# Design review: a nanobody against a Leptospira STAS domain-containing protein

The target is a STAS domain-containing protein from Leptospira.

Target sequence: MQELPYEIEQEKVNGTVIVQIKGRMESGPLDKITQTILDEMIAPDRKFLVLDFSELRYISSLGIRMILDVKMSLQKKSKEVALVGVSSSISQVFHLLGLSGAFQFYDSRQDALKYYEENSKK

Starting nanobody, numbered sequentially along the chain: QVQLVESGGGLVQAGGSLRLSCVVSGSDLSKNIMGWYRQAPGKQRELVAAINFRGLTIYVDSVKGRFTISKDNAKKTVYLQMNSLKPEDTADYFCNLMILGDGFGTVWGQGTQVTVSS

Folding the sequences together gives this model.
Amino acid sequence: MQELPYEIEQEKVNGTVIVQIKGRMESGPLDKITQTILDEMIAPDRKFLVLDFSELRYISSLGIRMILDVKMSLQKKSKEVALVGVSSSISQVFHLLGLSGAFQFYDSRQDALKYYEENSKK
Amino acid sequence: QVQLVESGGGLVQAGGSLRLSCVVSGSDLSKNIMGWYRQAPGKQRELVAAINFRGLTIYVDSVKGRFTISKDNAKKTVYLQMNSLKPEDTADYFCNLMILGDGFGTVWGQGTQVTVSS
Repeated sequence: MQELPYEIEQEKVNGTVIVQIKGRMESGPLDKITQTILDEMIAPDRKFLVLDFSELRYISSLGIRMILDVKMSLQKKSKEVALVGVSSSISQVFHLLGLSGAFQFYDSRQDALKYYEENSKK
Repeated sequence: QVQLVESGGGLVQAGGSLRLSCVVSGSDLSKNIMGWYRQAPGKQRELVAAINFRGLTIYVDSVKGRFTISKDNAKKTVYLQMNSLKPEDTADYFCNLMILGDGFGTVWGQGTQVTVSS
């Protein structure tokens, strides 16, 4: 099995799926990762996705494209995605591509979970 | 040689509407994300709306419900319908083609100015 430049861990907290991506998100089977995330979000009670970037060291524009495709797909189904733990270097990639305003950012998982918990009671 | 030509900008009263067009040449829209960006004086160029090859869309919060991005693949044209315009929408608007792959780049048009007067 080929070594990948990143690791993925996932966790479910009520209606929130948390996906943590670690390492370098620059190449490899990004389409497969996208499909895995979308499959986890199929269930009707899974309304919120948290992408945890706190251990993400690098992301390419192709990686950004993947995240945007995920957001577009989830938004079509009235599901939300937030990014947490984005470092200054990763934030610069979003700024260079003009995409900072396209996403919701939180400092931590706890902040994002609190927001989603409060809004899931609507 | 990929080229993008924006049009449809101009001066409009607050509450009015404009439709921007972006004609794309030299590229296949079927595998790309197309976007509209804007840049106000002294600010960074930032996303307004994007549409992928499947027709799924995204909007920044400040324009949701007022702006609609769409495309016509046969005419290789991407549109931005802007309704209920506000003075805050005043900016240069740029069409963008996000190219996939390891050697990625974005392709930008020349821009079209939108000025919304109160």

All structures and outcomes here come from computation, not from experiment.

## 1. Phe104→Leu

In the binder's CDR3, Phe104 rests against target Ser61. The Phe104→Leu replacement is predicted to spare affinity for the target. Leu104 has no steady partner, which suggests that the ring contributes little. The starting design remains the running best.

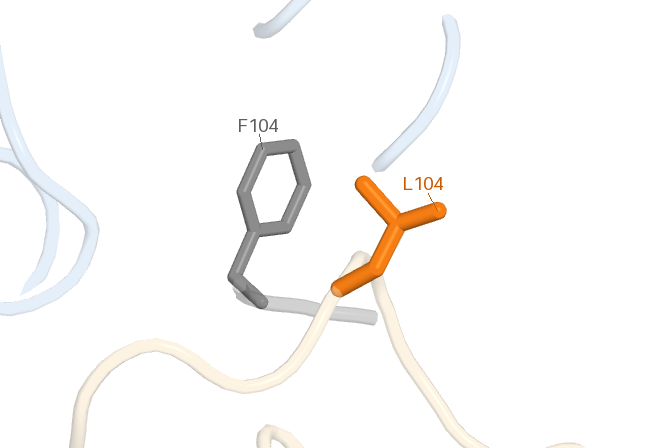
Phe104→Leu, with the old binder laid onto the new pose, the old side chain gray and the new orange; target residues, otherwise blue, are too distant to draw. These views use one predicted model apiece and draw its polar contacts as dashes; the text follows the consensus of the predictions, so the two can differ.

## 2. Asn52→Arg

Asn52, in CDR2, lies against target Met72. Asn52→Arg greatly weakens predicted binding. The variant has no reliable pose, so crowding by the long, charged side chain is only a possible explanation.

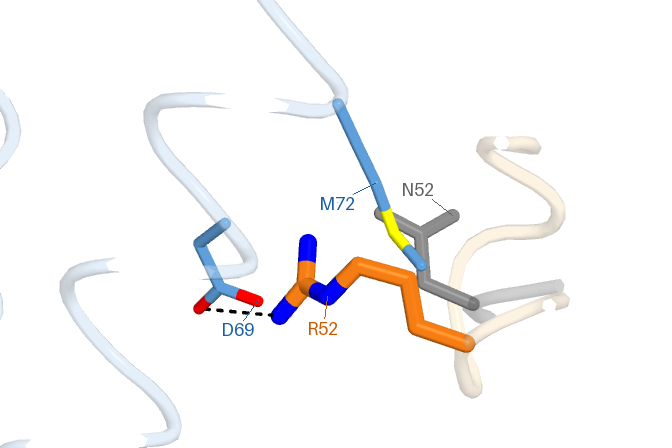
Asn52→Arg, with target Asp69 and Met72.

## 3. Asn52→Tyr

An aromatic ring replaces the same asparagine beside target Met72. Next to the running best, the Asn52→Tyr variant is predicted to bind worse. Its placement is again uncertain, though the position may need asparagine's compact amide. Asn52 stays.

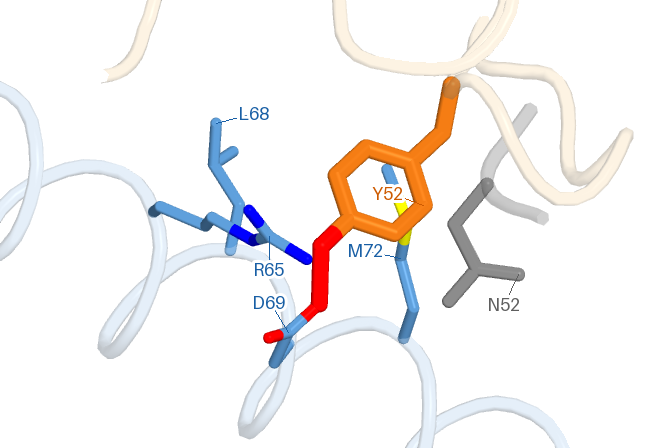
Asn52→Tyr, with target Arg65, Leu68, Asp69 and Met72.

## 4. Thr106→Gln

Thr106, in CDR3, only grazes target Leu97. There is reason to expect that Thr106→Gln makes binding stronger, and the variant becomes the running best.

Gln106 brushes target Leu96 and Leu97. Binder Phe104 gains packing on target Ile64, while binder Ile33 loses target Arg65. With so little direct contact, the benefit may come from how the loop settles.

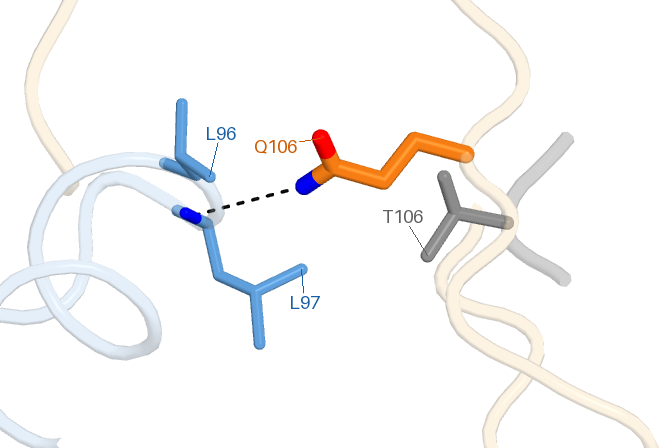
Thr106→Gln, with target Leu96 and Leu97.

## 5. Phe104→Leu

With Gln106 in place, binder Phe104 touches target Ser60, Ser61, Ile64, Val93 and Leu97. Phe104→Leu has essentially no effect on predicted binding and is not carried forward.

Leu104 keeps only Val93 and Leu97. However, binder Gly103 gains a backbone hydrogen bond with target Ser61, and binder Ile33 and Gln106 settle on target Arg65 and Leu97, respectively. These gains may offset the missing ring.

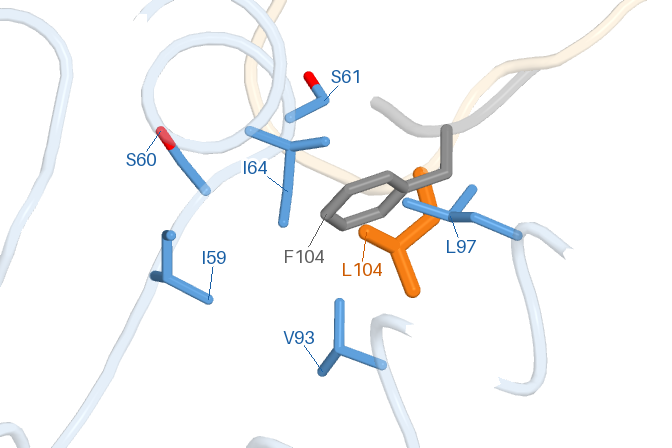
Phe104→Leu, with target residues including Ser61, Ile64, Val93 and Leu97.

## 6. Ile58→Asp

Ile58, in CDR2, sits against target Lys71, Met72 and Ala102. The Ile58→Asp variant is predicted to bind far worse than the running best. No dependable pose emerges. A short carboxylate probably pays heavily for shedding water in this largely nonpolar setting.

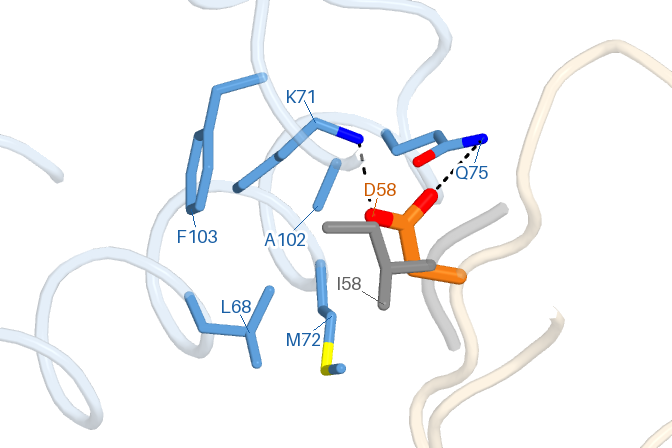
Ile58→Asp, with target residues including Lys71, Met72 and Ala102.

## 7. Gln106→Leu

Binder Gln106 lightly touches target Leu96 and Leu97. Gln106→Leu can be expected to make binding weaker, so glutamine stays.

Leu106 packs against Leu97 and binder Ile33 regains target Arg65, but binder Val60 loses target Gly101. The contacts do not clearly explain the result, and closer hydrophobic packing here is evidently not enough.

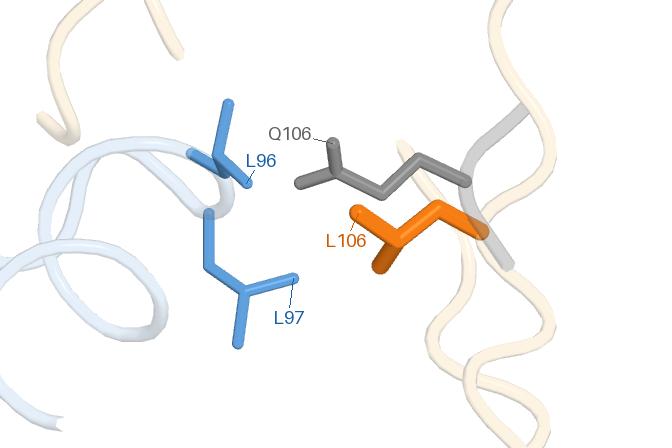
Gln106→Leu, with target Leu96 and Leu97.

## 8. Ile58→Met

A flexible, unbranched side chain replaces binder Ile58 against target Lys71, Met72 and Ala102. The Ile58→Met replacement boosts predicted affinity and joins the running best.

Met58 contacts target Leu68, Lys71 and Met72, and the backbone of binder Tyr59 gains a hydrogen bond to target Gln75. Methionine plausibly follows the helix surface more closely while keeping the contact nonpolar.

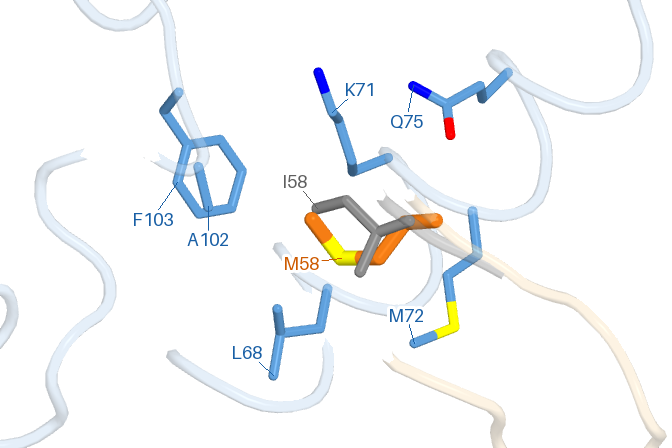
Ile58→Met, with target residues including Leu68, Lys71, Met72 and Gln75.

## 9. Leu100→His

Leu100, in CDR3, leans on target Ser61 and Arg65. Leu100→His weakens modelled binding and is dropped.

His100 retains only Arg65. Binder Leu56 gains target Ser73, while binder Met58 loses target Leu68. A flat, polar ring may fit this surface less well than leucine does.

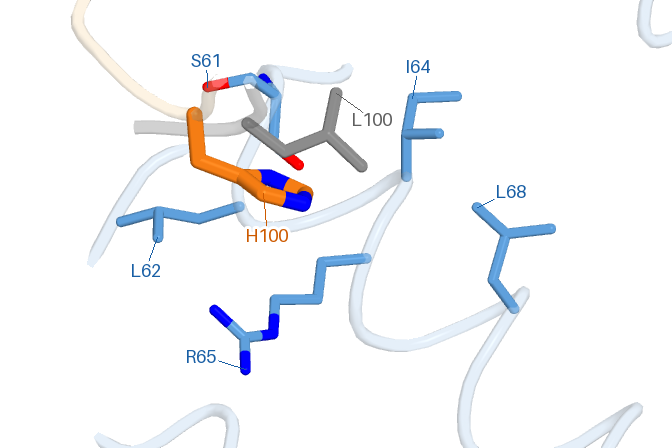
Leu100→His, with target residues including Ser61 and Arg65.

## 10. Asn32→His and Gly103→His

Asn32, in CDR1, has no steady target contact, while the backbone of Gly103, in CDR3, hydrogen-bonds to target Ser61. The variant carrying both Asn32→His and Gly103→His is predicted to bind better than the running best, and both are kept.

His32 also lacks a steady partner, and His103 merely skims Ser61. Binder Leu56 gains target Ser73, and binder Leu100 gains target Ile64. The benefit may be indirect, and neither replacement can be credited alone.

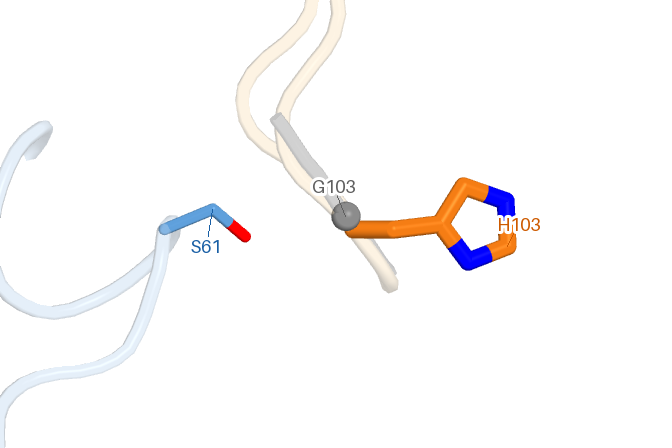
Gly103→His, with target Ser61.

## 11. Met58→Lys

Binder Met58 lies across target Leu68, Lys71 and Met72. There is reason to expect that Met58→Lys makes binding much weaker. The variant cannot be placed with confidence. Lysine has similar reach but would bring a positive charge near Lys71. Together with the aspartate result, this suggests that the site tolerates neither charge.

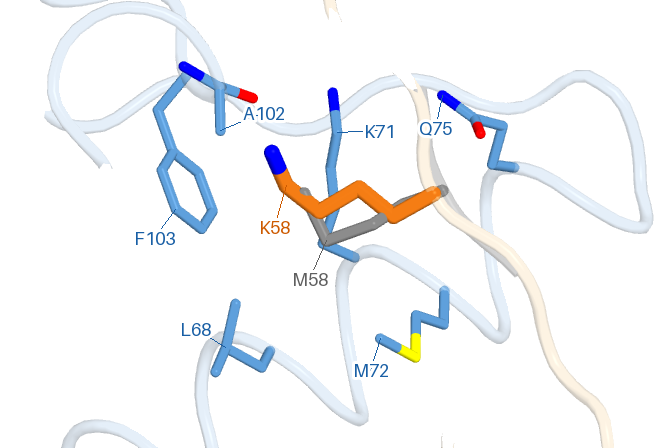
Met58→Lys laid onto the earlier design's pose, with target residues including Leu68, Lys71 and Met72.

## 12. Leu56→Val

Leu56, in CDR2, spans target Met72, Ser73 and Lys76. The Leu56→Val replacement severely compromises predicted affinity.

Val56 reaches only Met72. Binder Met58 and Val60 lose target Leu68 and Ala102, respectively, although binder Phe53 gains target Arg65. Valine appears too short to cover this stretch of helix.

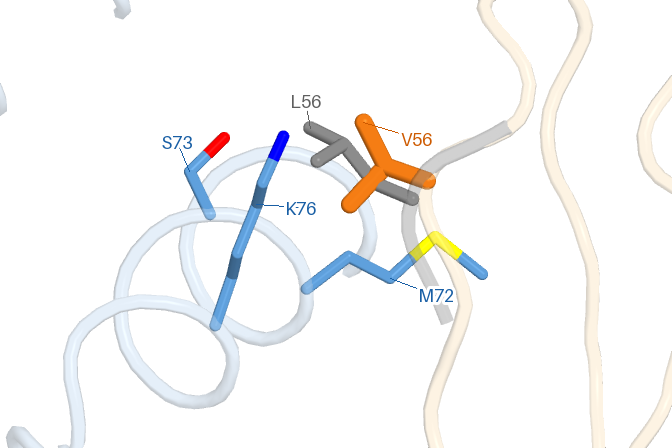
Leu56→Val, with target Met72, Ser73 and Lys76.

## 13. Ala50→Pro

Ala50, in CDR2, makes slight contact with target Met72. Ala50→Pro sharply weakens computed binding.

Pro50 presses on Met72, and new contacts include a hydrogen bond from binder Gln106 to the target Leu97 backbone. Yet binder Leu47, Met58 and Val60 lose target Leu99, Leu68 and Ala102, respectively. Proline may distort the strand that positions these neighbours.

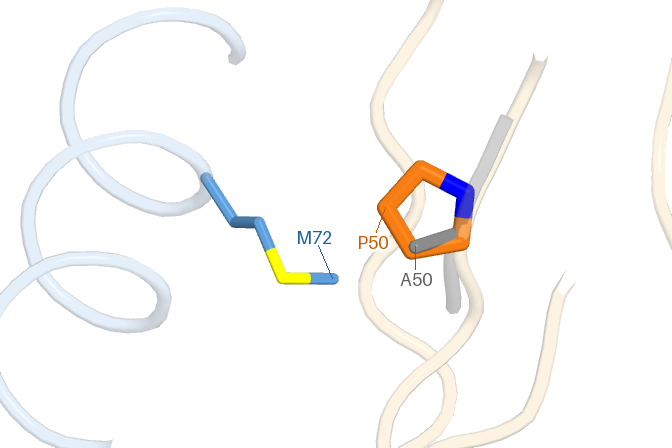
Ala50→Pro, with target Met72.

## 14. Leu56→Glu

A longer, acidic side chain replaces binder Leu56 against target Met72, Ser73 and Lys76. Next to the running best, the Leu56→Glu variant is predicted to bind better, and it is carried forward.

Glu56 keeps that packing and hydrogen-bonds to the Ser73 backbone. Binder Asn52 gains a hydrogen bond to target Asp69, and binder Ile33 and Ala50 gain packing on Asp69 and Met72, respectively. Reach and new polar contacts seem to outweigh both the like charge of nearby Asp69 and the contacts lost by binder Met58, Tyr59 and Val60.

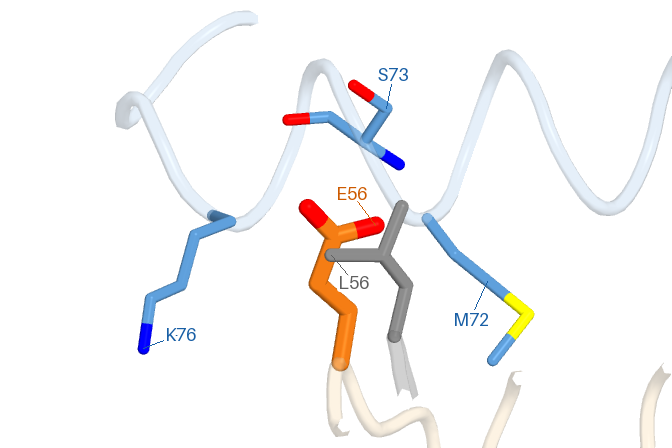
Leu56→Glu, with target Met72, Ser73 and Lys76.

## 15. Asn52→Thr

Binder Asn52 now hydrogen-bonds to target Asp69 as well as touching Met72. Asn52→Thr is expected to make binding far weaker. There is no trustworthy pose to inspect. Since small, polar threonine loses along with arginine and tyrosine, asparagine's particular geometry probably matters beyond size alone.

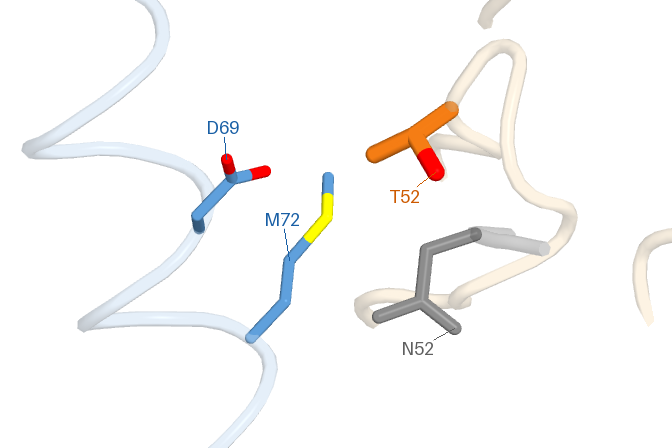
Asn52→Thr, with target Asp69 and Met72.

## 16. Ala50→Phe

The methyl group of binder Ala50 now rests on target Met72. The Ala50→Phe replacement heavily compromises modelled affinity.

Phe50 reaches target Leu68, Met72 and Leu99, but the pose shifts. Despite some gains elsewhere, binder Leu47 loses its backbone hydrogen bond with target Gly98, and binder Ile33 and Gln44 lose packing on target Asp69 and His95. The ring probably wedges the binder out of position.

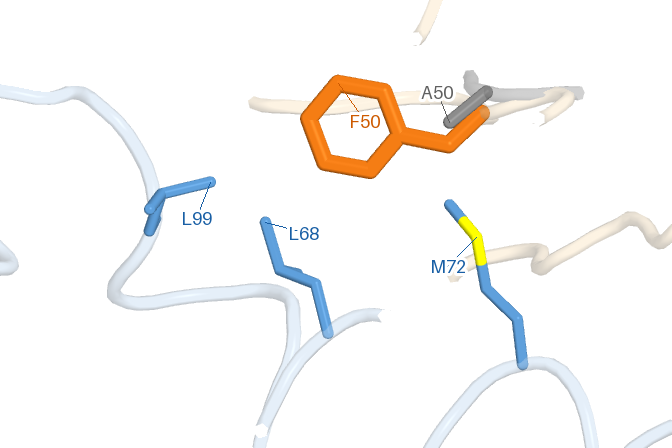
Ala50→Phe, with target Leu68, Met72 and Leu99.

## 17. Gln106→Glu

In the running best, binder Gln106 only brushes target Arg65. Gln106→Glu is predicted to weaken binding greatly.

Glu106 has no steady target contact. Binder Leu100 loses target Asp69, while binder Arg54 and Glu56 gain hydrogen bonds to target Ser73. These changes hardly explain so large a loss, though the added charge might unsettle CDR3.

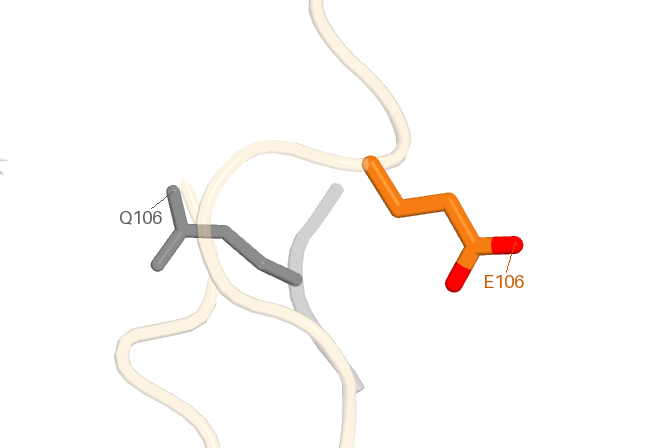
Gln106→Glu, with the old binder laid onto the new pose and no target residue near enough to draw.

## 18. Ala50→Ser

Serine adds a hydroxyl where binder Ala50 meets target Met72. The Ala50→Ser variant is computed to bind far worse than the running best.

Ser50 scarcely reaches Met72. Binder Ile33 loses target Asp69 and Met72, and binder Met98 loses target Arg65, although binder Met58 and Phe104 gain contacts. Even a small polar group seems poorly suited to this snug, nonpolar spot.

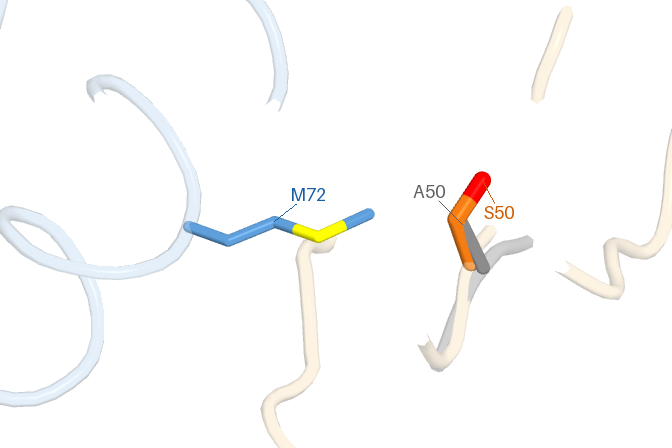
Ala50→Ser, with target Met72.

## 19. Leu100→Val

Binder Leu100 now covers target Arg65, Met66 and Asp69. There is reason to expect that Leu100→Val makes binding much weaker.

Val100 touches target Leu62 instead. Binder Ala50 and Val60 lose target Met72 and Gly101, while binder Met58 regains target Lys71. As with histidine, the likely cost is losing leucine's combination of reach and nonpolar shape.

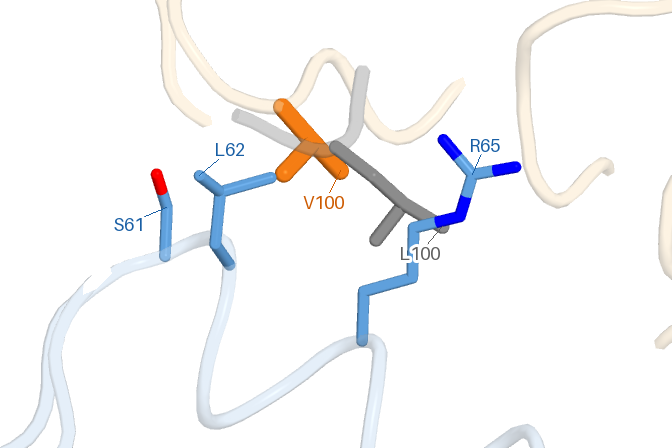
Leu100→Val, with the old binder laid onto the new pose beside target Ser61, Leu62 and Arg65.

## The final design

The overall best is variant 14, which carries Asn32→His, Leu56→Glu, Ile58→Met, Gly103→His and Thr106→Gln. It is predicted to bind far better than the start, and its interface is modelled with confidence.

Final sequence: QVQLVESGGGLVQAGGSLRLSCVVSGSDLSKHIMGWYRQAPGKQRELVAAINFRGETMYVDSVKGRFTISKDNAKKTVYLQMNSLKPEDTADYFCNLMILGDHFGQVWGQGTQVTVSS

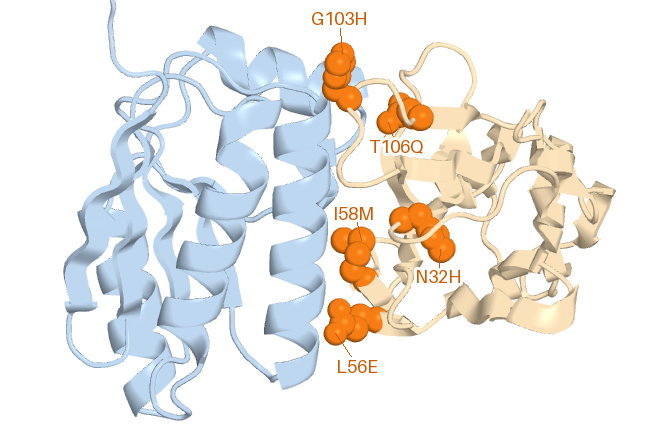
The final complex, with the target pale blue, the binder pale orange and side chains that differ from the start as orange spheres.

## What this target wants from a binder

The predictions favor close packing along the target helix from Arg65 to Lys76. Target Met72 is central, touched by binder Ile33, Ala50, Asn52, Glu56 and Met58. Target Asp69 accepts a hydrogen bond from binder Asn52 and forms a salt bridge with binder Arg54. The binder's framework holds a neighbouring patch, with Gln44 hydrogen-bonded to target His95 and the Leu47 backbone to target Gly98.

Among the binder side chains tried, the predictions favor small, nonpolar alanine at 50, asparagine's amide at 52, glutamate's reach and hydrogen bonding at 56, flexible, uncharged methionine at 58 and leucine at 100. They also prefer glutamine at 106 and the histidines at 32 and 103, tested only together, although these make little direct contact. Position 104 accepts phenylalanine or leucine.

They disfavor bulk, a hydroxyl or proline at 50, every replacement tried at 52, charge at 58, shortening to valine at 56 or 100, histidine at 100, and leucine or glutamate at 106. Extra contact at one position is a poor guide to predicted binding when it displaces the surrounding interface.